The binder covered a mixed surface on its target, a putative antagonist protein from Streptomycetaceae. A cluster of acidic side chains lay around a tryptophan, a loop presented a phenylalanine, and a helix offered leucines, alanines and an arginine.

Target sequence: MPVMTDHTHGAAGTGRRADVETVRARGELDWEDAQDFGQRLAAALDRRPRLLVVDFAEVTFADSSVLHGLLVARRRMAEDGGRLVLAGPLRAAVRRLIDLAAAGSHLPVAPDMAAALRGDVPGSPV

Starting minibinder, 64 residues: MIRIYVGEDDIIVEAEVKNEEDRKELRRVTREITLELQEKGILPIIRPDKKGNTIHIVFQELLN

The two are predicted to dock like this:
């Protein structure tokens, strides 16, 4: 049995997942947008990032169908050992929607994209 | 034309959508219903179901 000691150690790829994926939304998101939004989340999830940042800073309205899509994506991220973070600042209507859902589920919210990318998010276990 | 059916555990909005104006009106009506439900602390499952030019938007109240 040959001992191949090293010549590939620099090229020995593991099937490492992508580090960060970002999905940005804007404007009014309702039931009609939910399918497309969910598809964008799924595409990002297929790359298996360790962090998925969903930028909602320019979202002015969201409904429960969009929220349900976010919660599904968060669950899928957690199953892969990754995290989903929602990047604000959240407009008032969106903040109310997220707050209404807080008791039933947990969506980490960073104050902005930069904080989300740095991992500065409350409630993350370390 | 938009018709609203209110059941015990759901609300169904039925609309005939032939053009963009019809679609915008449906979105406006469903947005109003969504905001009204949210004000009451209700986060429904919203399920669109299209049959030809007729679209049904089902707001299904989930207890969990």
């Amino acid at each position: 049995m040959p001992v191949m000691t090293d010549h590939t150690h620099g090229a020995a790829g593991t099937g490492r997942r992508a580090d960060v994926e970002t999905v940005r939304a804007r404007g009014e998101l309702d039931w009609e947008d939910a399918q497309d939004f969910g598809q964008r989340l799924a595409a990002a999830l297929d790359r298996r990032p360790r962090l998925l940042v969903v930028d909602f800073a320019e979202v002015t309205f969201a409904d429960s169908s969009v929220l349900h899509g976010l919660l599904v994506a968060r669950r899928r991220m957690a199953e892969d050992g990754g995290r989903l973070v929602l990047a604000g600042p959240l407009r008032a209507a969106v903040r109310r929607l997220i707050d209404l859902a807080a008791a039933g589920s947990h969506l980490p919210v960073a104050p902005d994209m930069a904080a989300a990318l740095r991992g500065d998010v409350p409630g993350s276990p370390v | 034309m938009i018709r609203i059916y209110v059941g015990e555990d759901d609300i169904i909005v039925e609309a005939e959508v032939k053009n963009e104006e019809d679609r915008k009106e449906l979105r406006r009506v469903t947005r109003e219903i969504t905001l009204e439900l949210q004000e009451k602390g209700i986060l429904p499952i919203i399920r669109p179901d299209k049959k030809g030019n007729t679209i049904h938007i089902v707001f299904q109240e989930l207890l969990n």

The binder met this surface with its first helix and its third and fourth strands. All structures and outcomes here were computed predictions, not measurements.

The first substitution was R31E, in the binder's helix. Set against the starting design, the mutant was predicted to bind more weakly. Binder Arg31 had rested against target Glu28 and Phe61 and formed a salt bridge with Glu28. The mutant could not be placed reliably, but putting one carboxylate beside another probably turned attraction into repulsion.

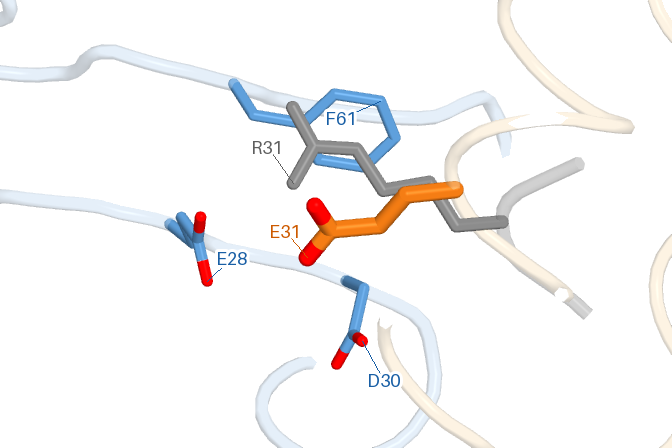
R31E is shown with the old side chain in gray, the new one in orange, and target Glu28, Asp30 and Phe61 in blue. In every panel, a dashed line is a polar contact in that particular model; the text counts only contacts that most of the models share.

In the presence of R27I, predicted binding was greatly diminished. One helical turn before Arg31, binder Arg27 had formed salt bridges with target Asp30, Glu32 and Asp33. No dependable pose emerged for the mutant. Isoleucine is short and uncharged, so it presumably left this acidic cluster without its main partner.

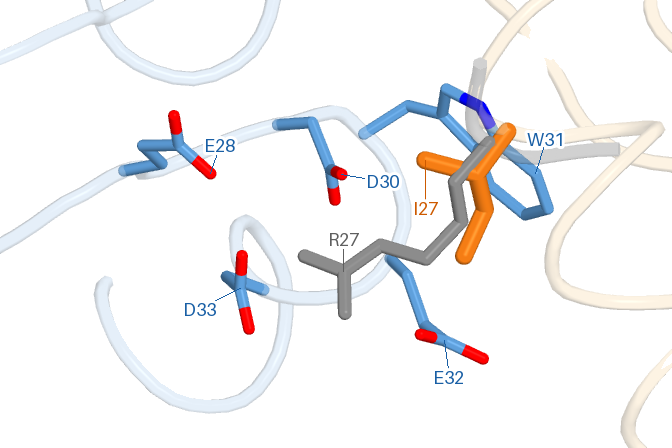
R27I is shown beside target Asp30, Trp31, Glu32 and Asp33.

The status of Q38L/I46L/P48L/I55A was predicted affinity retained from the starting design. In the helix, binder Gln38 had touched target Leu100, whereas Leu38 lay against Arg96 and Leu97. On the binder's third strand, Leu46 and Leu48 both stayed on target Trp31, and position 46 exchanged contact with target Asp63 for a backbone hydrogen bond to Ser64. Position 55, on the fourth strand, had no steady contact either way. Binder Thr34 and Leu43 lost target Asp63 and Ser64, respectively. Gains and losses may have cancelled, and the set was not kept.

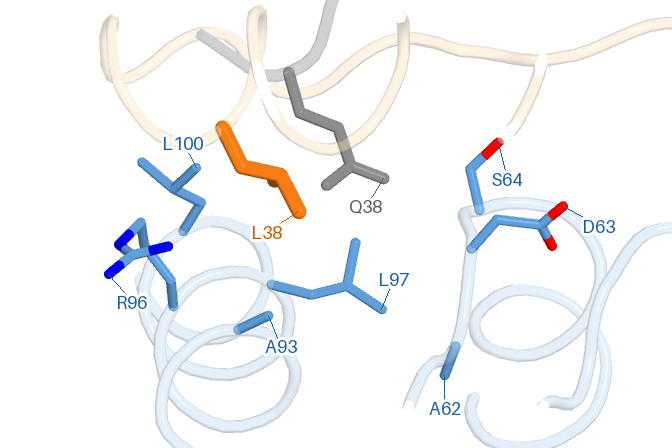
Q38L is shown with target residues including Ala93, Arg96, Leu97 and Leu100.

R27I/G41D seemed to diminish predicted affinity sharply, and the mutant had no reliable placement. Binder Gly41, in a loop, had only grazed target Leu100. Since R27I alone had caused a large drop, losing the arginine's salt bridges was a sufficient explanation, and the effect of the aspartate remained unknown.

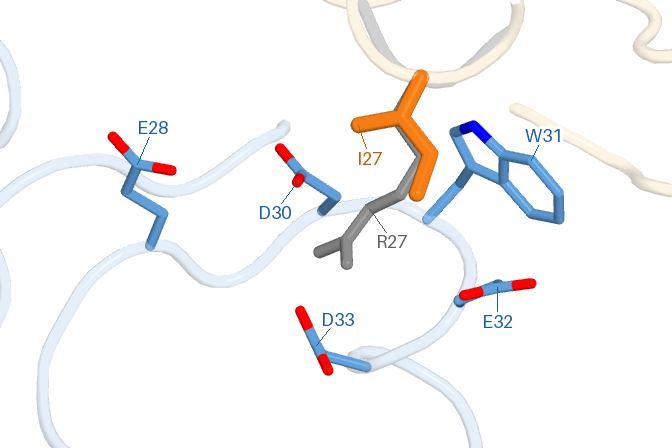
R27I is shown near target Glu28, Asp30, Glu32 and Asp33.

The G41F mutant and the starting design were predicted to bind about equally. The binder's new Phe41 leaned on target Leu100, and binder Thr30 picked up packing against target Trp31. Extra contact thus brought no clear gain, and glycine stayed.

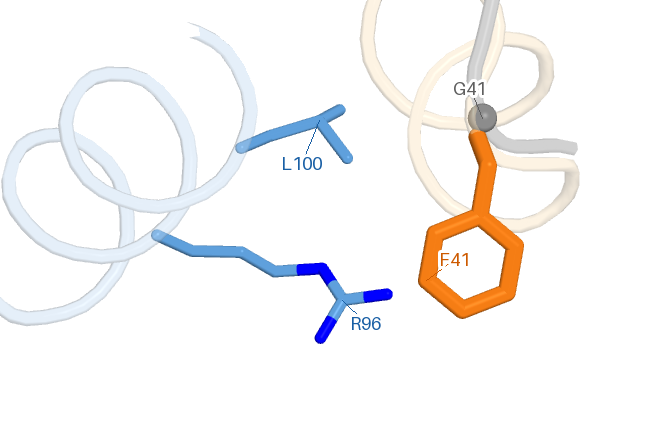
G41F is shown with target Arg96 and Leu100.

With I46V, modelled binding appeared enhanced. On the third strand, binder Ile46 had touched target Trp31 and Asp63. Valine kept the tryptophan contact and made a backbone hydrogen bond to target Ser64, while both this position and binder Thr34 lost contact with Asp63. Valine suits strands as isoleucine does but is one carbon smaller, which may have let the strand settle better. The hydrogen bond might not be the whole reason, since it had also appeared in the mutant containing Leu46 without a net gain. The I46V mutant became the best design so far.

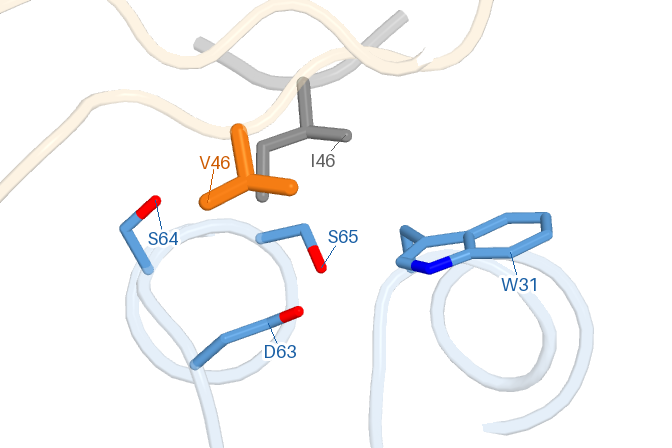
I46V is shown with target Trp31, Asp63, Ser64 and Ser65.

For E39D, computed affinity stayed at about the level of the best design so far. Both glutamate and aspartate at this binder helix position only brushed target Arg96, so shortening the side chain probably had little to disturb. It was not carried forward.

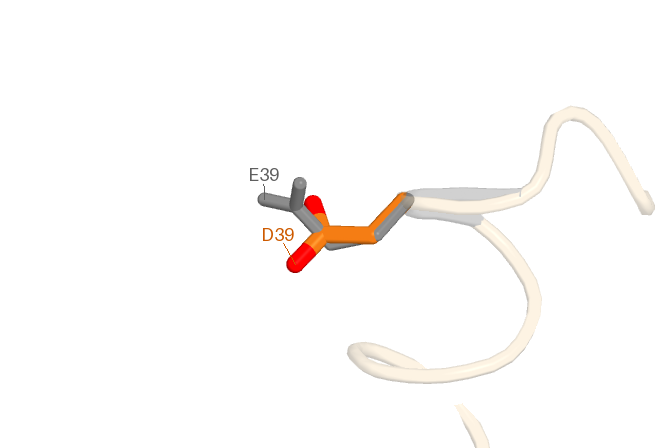
E39D is shown with no target residue close enough to be drawn.

R27K/Q38I seemed to reduce expected affinity severely. Binder Arg27 had bridged the acidic cluster while lying against target Trp31 and Glu32, and binder Gln38 had touched target Leu100. The mutant's pose was uncertain. Lysine keeps the charge but lacks arginine's flat guanidinium group, which can engage several carboxylates at once. That was a plausible cause, although Q38I could also have contributed.

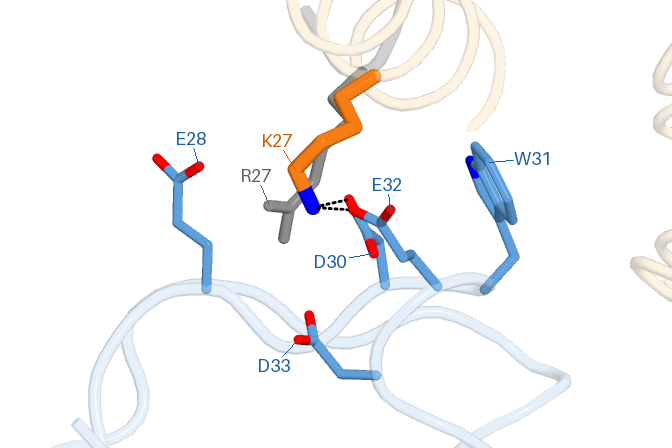
R27K is shown beside target Asp30, Trp31, Glu32 and Asp33.

Compared with the best design so far, the L26T/T30Y/L35M/P48K mutant was predicted to bind far more weakly. Binder Leu26 and Pro48 had flanked target Trp31, binder Thr30 had hydrogen-bonded to it, and binder Leu35 had covered target Phe61. Adding polarity, bulk and charge around the tryptophan may have spoiled its pocket, but there was no trustworthy pose, and no single substitution could be blamed.

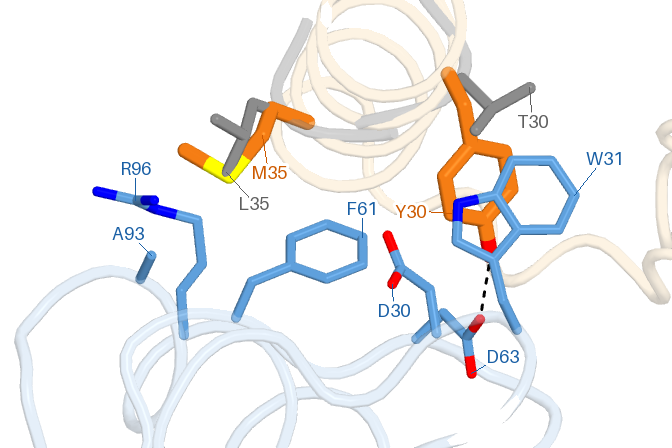
T30Y and L35M are shown with target residues including Trp31, Phe61 and Asp63.

In the presence of V17I/E61Y, predicted binding was enhanced. Both positions lay in binder loops and had no steady contact with the target before or after, so the contacts did not explain the gain. The pair joined I46V in the best design so far.

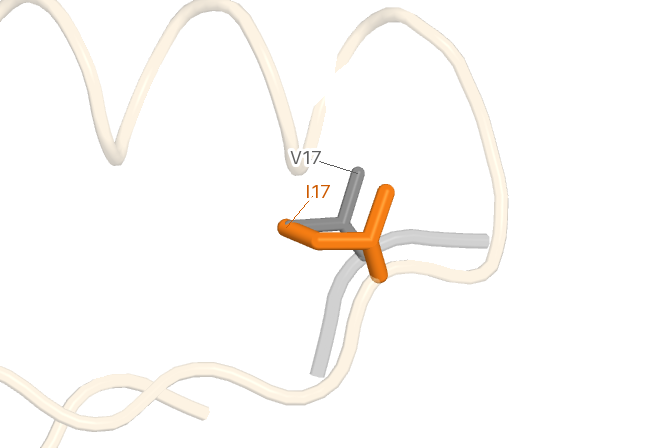
V17I is shown with no target residue near enough to appear.

The status of R23K/Q38E was modelled affinity essentially unchanged. In the binder's helix, Lys23 preserved both the packing and the salt bridge that Arg23 had made with target Glu32, and Glu38 still touched target Leu100. Binder Arg31 lost a salt bridge it had acquired with target Asp30. Lysine apparently sufficed at position 23, where Glu32 was the only partner, but neither substitution was kept.

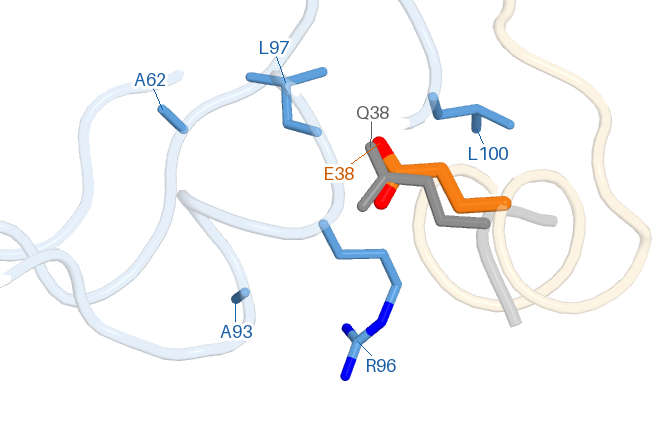
Q38E is shown near target Ala93, Arg96, Leu97 and Leu100.

R23K/R27V/T34I/I42A seemed to diminish computed affinity greatly, leaving no credible pose. Binder Thr34 had by then been resting on target Phe61, and Ile42, in a binder loop, had scarcely reached target Leu100. R23K had just been tolerated, whereas every mutant lacking Arg27 had fared badly. The uncharged valine facing the acidic cluster was therefore the leading suspect, though it was not tested alone.

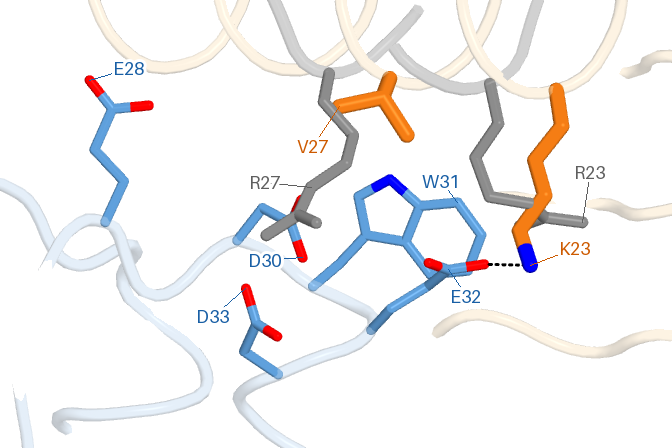
R27V and R23K are shown with target Asp30, Trp31, Glu32 and Asp33.

Against the best design so far, the L26Q/I57L mutant was expected to bind much more weakly. On the binder's fourth strand, Leu57 maintained the contact of Ile57 with target Trp31, but in the helix Gln26 hardly reached the ring that Leu26 had pressed against. Binder Arg23 also lost its packing on target Glu32, and binder Arg27 its packing on both Trp31 and Glu32. A polar residue at this hydrophobic site may have shifted the helix, although the altered branching at position 57 could have played a part.

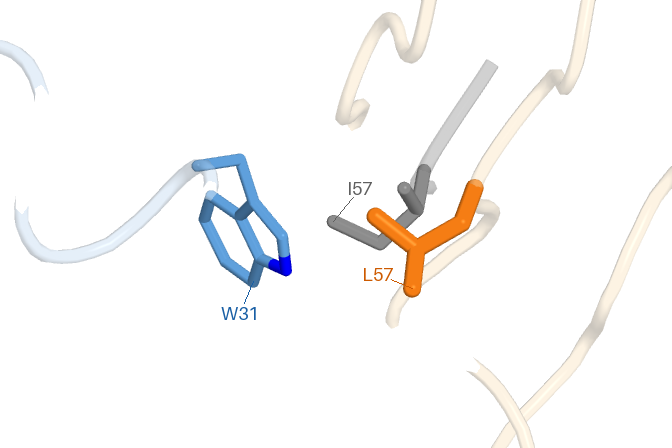
I57L is shown with target Trp31.

With R27A/L43D, modelled binding appeared much diminished, and the mutant could not be positioned with confidence. Alanine removed the binder side chain that bridged the acidic cluster. On the third strand, aspartate put a charge where binder Leu43 had met target Leu100 and Ala101, a nonpolar patch. Either change could have been costly.

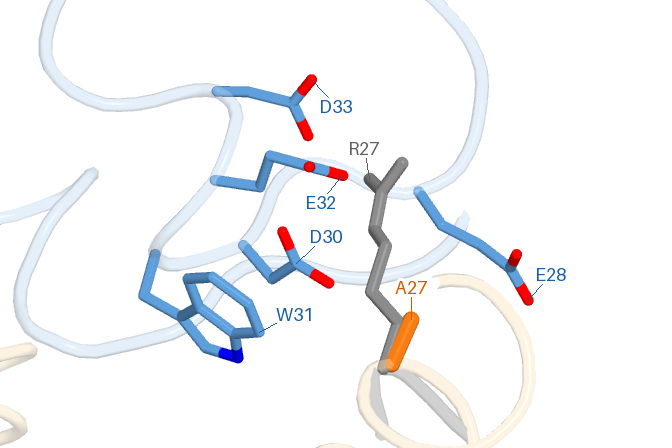
R27A is shown laid onto the earlier design's pose, beside target Asp30, Trp31, Glu32 and Asp33.

For L35Y, predicted affinity fell below that of the best design so far. In the binder's helix, Tyr35 still lay against target Phe61, as leucine had, but binder Arg27 lost its packing on target Trp31. The larger ring may have nudged the helix, a reminder that a substitution can preserve its own contact and disturb another.

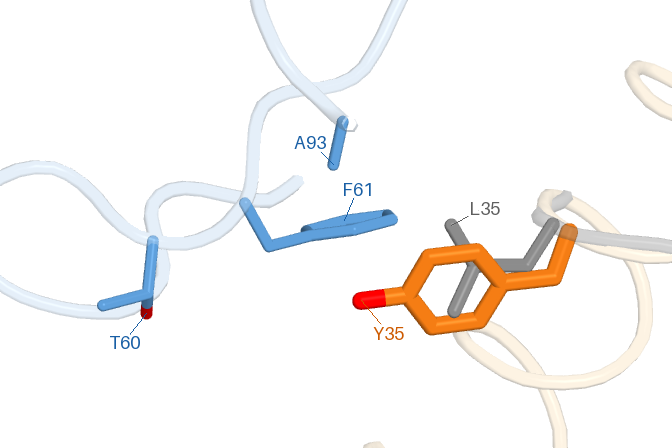
L35Y is shown with target Thr60, Phe61 and Ala93.

R31E/P44V/I45T/I57H seemed to lower computed affinity steeply, with no reliable pose. The charge reversal, already unfavorable alone, removed the binder arginine that paired with target Glu28 and Asp30. In the binder's strands, Pro44 had made a backbone hydrogen bond to target Ser64, Ile45 had skimmed the same serine, and Ile57 had supported target Trp31. The drop was larger than for R31E in the starting design, suggesting an added cost from the strand substitutions.

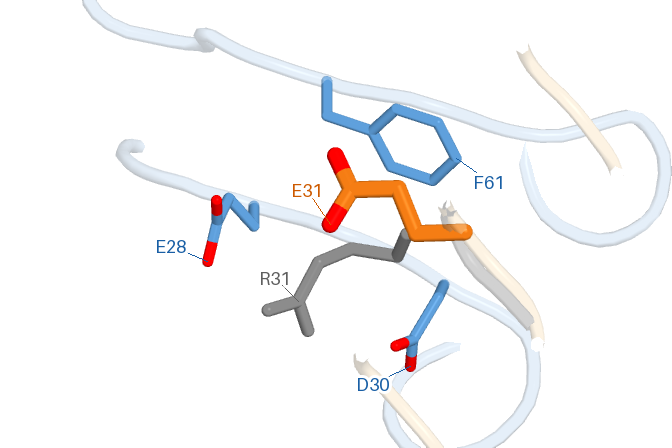
R31E is shown laid onto the earlier design's pose, with target Glu28, Asp30 and Phe61.

Relative to the best design so far, the M1P/I45L/F59K/L63P mutant was predicted to bind more tightly, and it was kept. Binder positions 1 and 63, in loops, and 59, on the fourth strand, had no steady target contact before or after, and Leu45 only skimmed target Ser64, as isoleucine had. The interface changed elsewhere. Binder Gln38 gained a hydrogen bond to the backbone of target Ala93 and packing against Arg96. Binder Thr30 traded its hydrogen bond to target Trp31 for packing, binder Leu26 left that ring, and binder Arg31 lost its bridge to target Asp30. The benefit was probably indirect and could not be assigned to any one substitution.

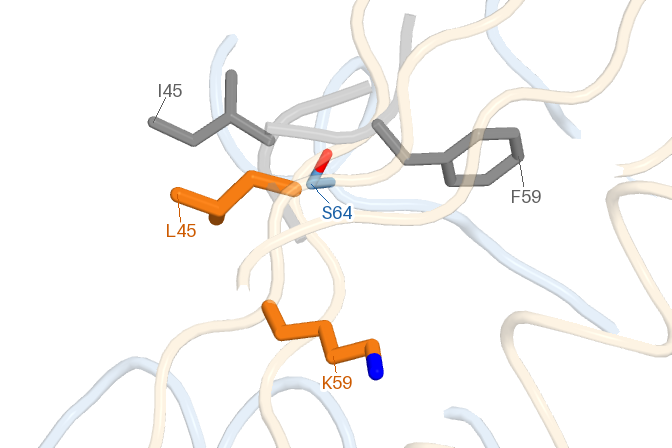
I45L and F59K are shown with target Ser64.

This mutant was the best design overall. It carried M1P/V17I/I45L/I46V/F59K/E61Y/L63P and was predicted to bind far better than the starting design, with a confidently modelled interface.

Final sequence: PIRIYVGEDDIIVEAEIKNEEDRKELRRVTREITLELQEKGILPLVRPDKKGNTIHIVKQYLPN

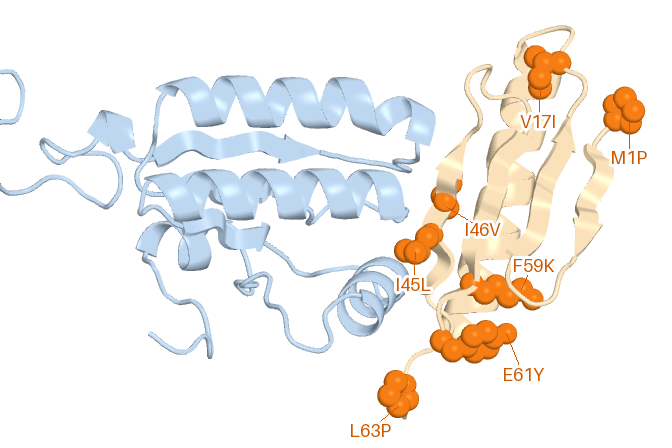
The whole final complex is shown with the target in pale blue, the binder in pale orange, and side chains that differ from the start as orange spheres.

For this target, the predictions favored positive charge facing the acidic cluster. Binder Arg27 mattered most clearly, reaching target Asp30, Glu32 and Asp33, while binder Arg31 paired with target Glu28. At binder position 23, either arginine or lysine served target Glu32.

They also favored a compact, largely nonpolar pocket for target Trp31, lined in the final binder by Arg27, Thr30, Val46, Pro48 and Ile55. Valine was preferred to isoleucine at position 46, where the backbone bonded to target Ser64. Leucine was preferred to tyrosine at binder position 35, against target Phe61. Binder Gln38, Leu43 and Leu62 covered the target helix around Leu100, with position 38 tolerating leucine or glutamate in combined mutants.

The predictions argued against replacing binder Arg27, placing an acid at position 31 or putting tyrosine at position 35. Less directly, they argued against adding polar or charged side chains around target Trp31 or at binder position 43. Extra contact did not guarantee better predicted binding, and some of the gains came from substitutions that made little or no contact with the target.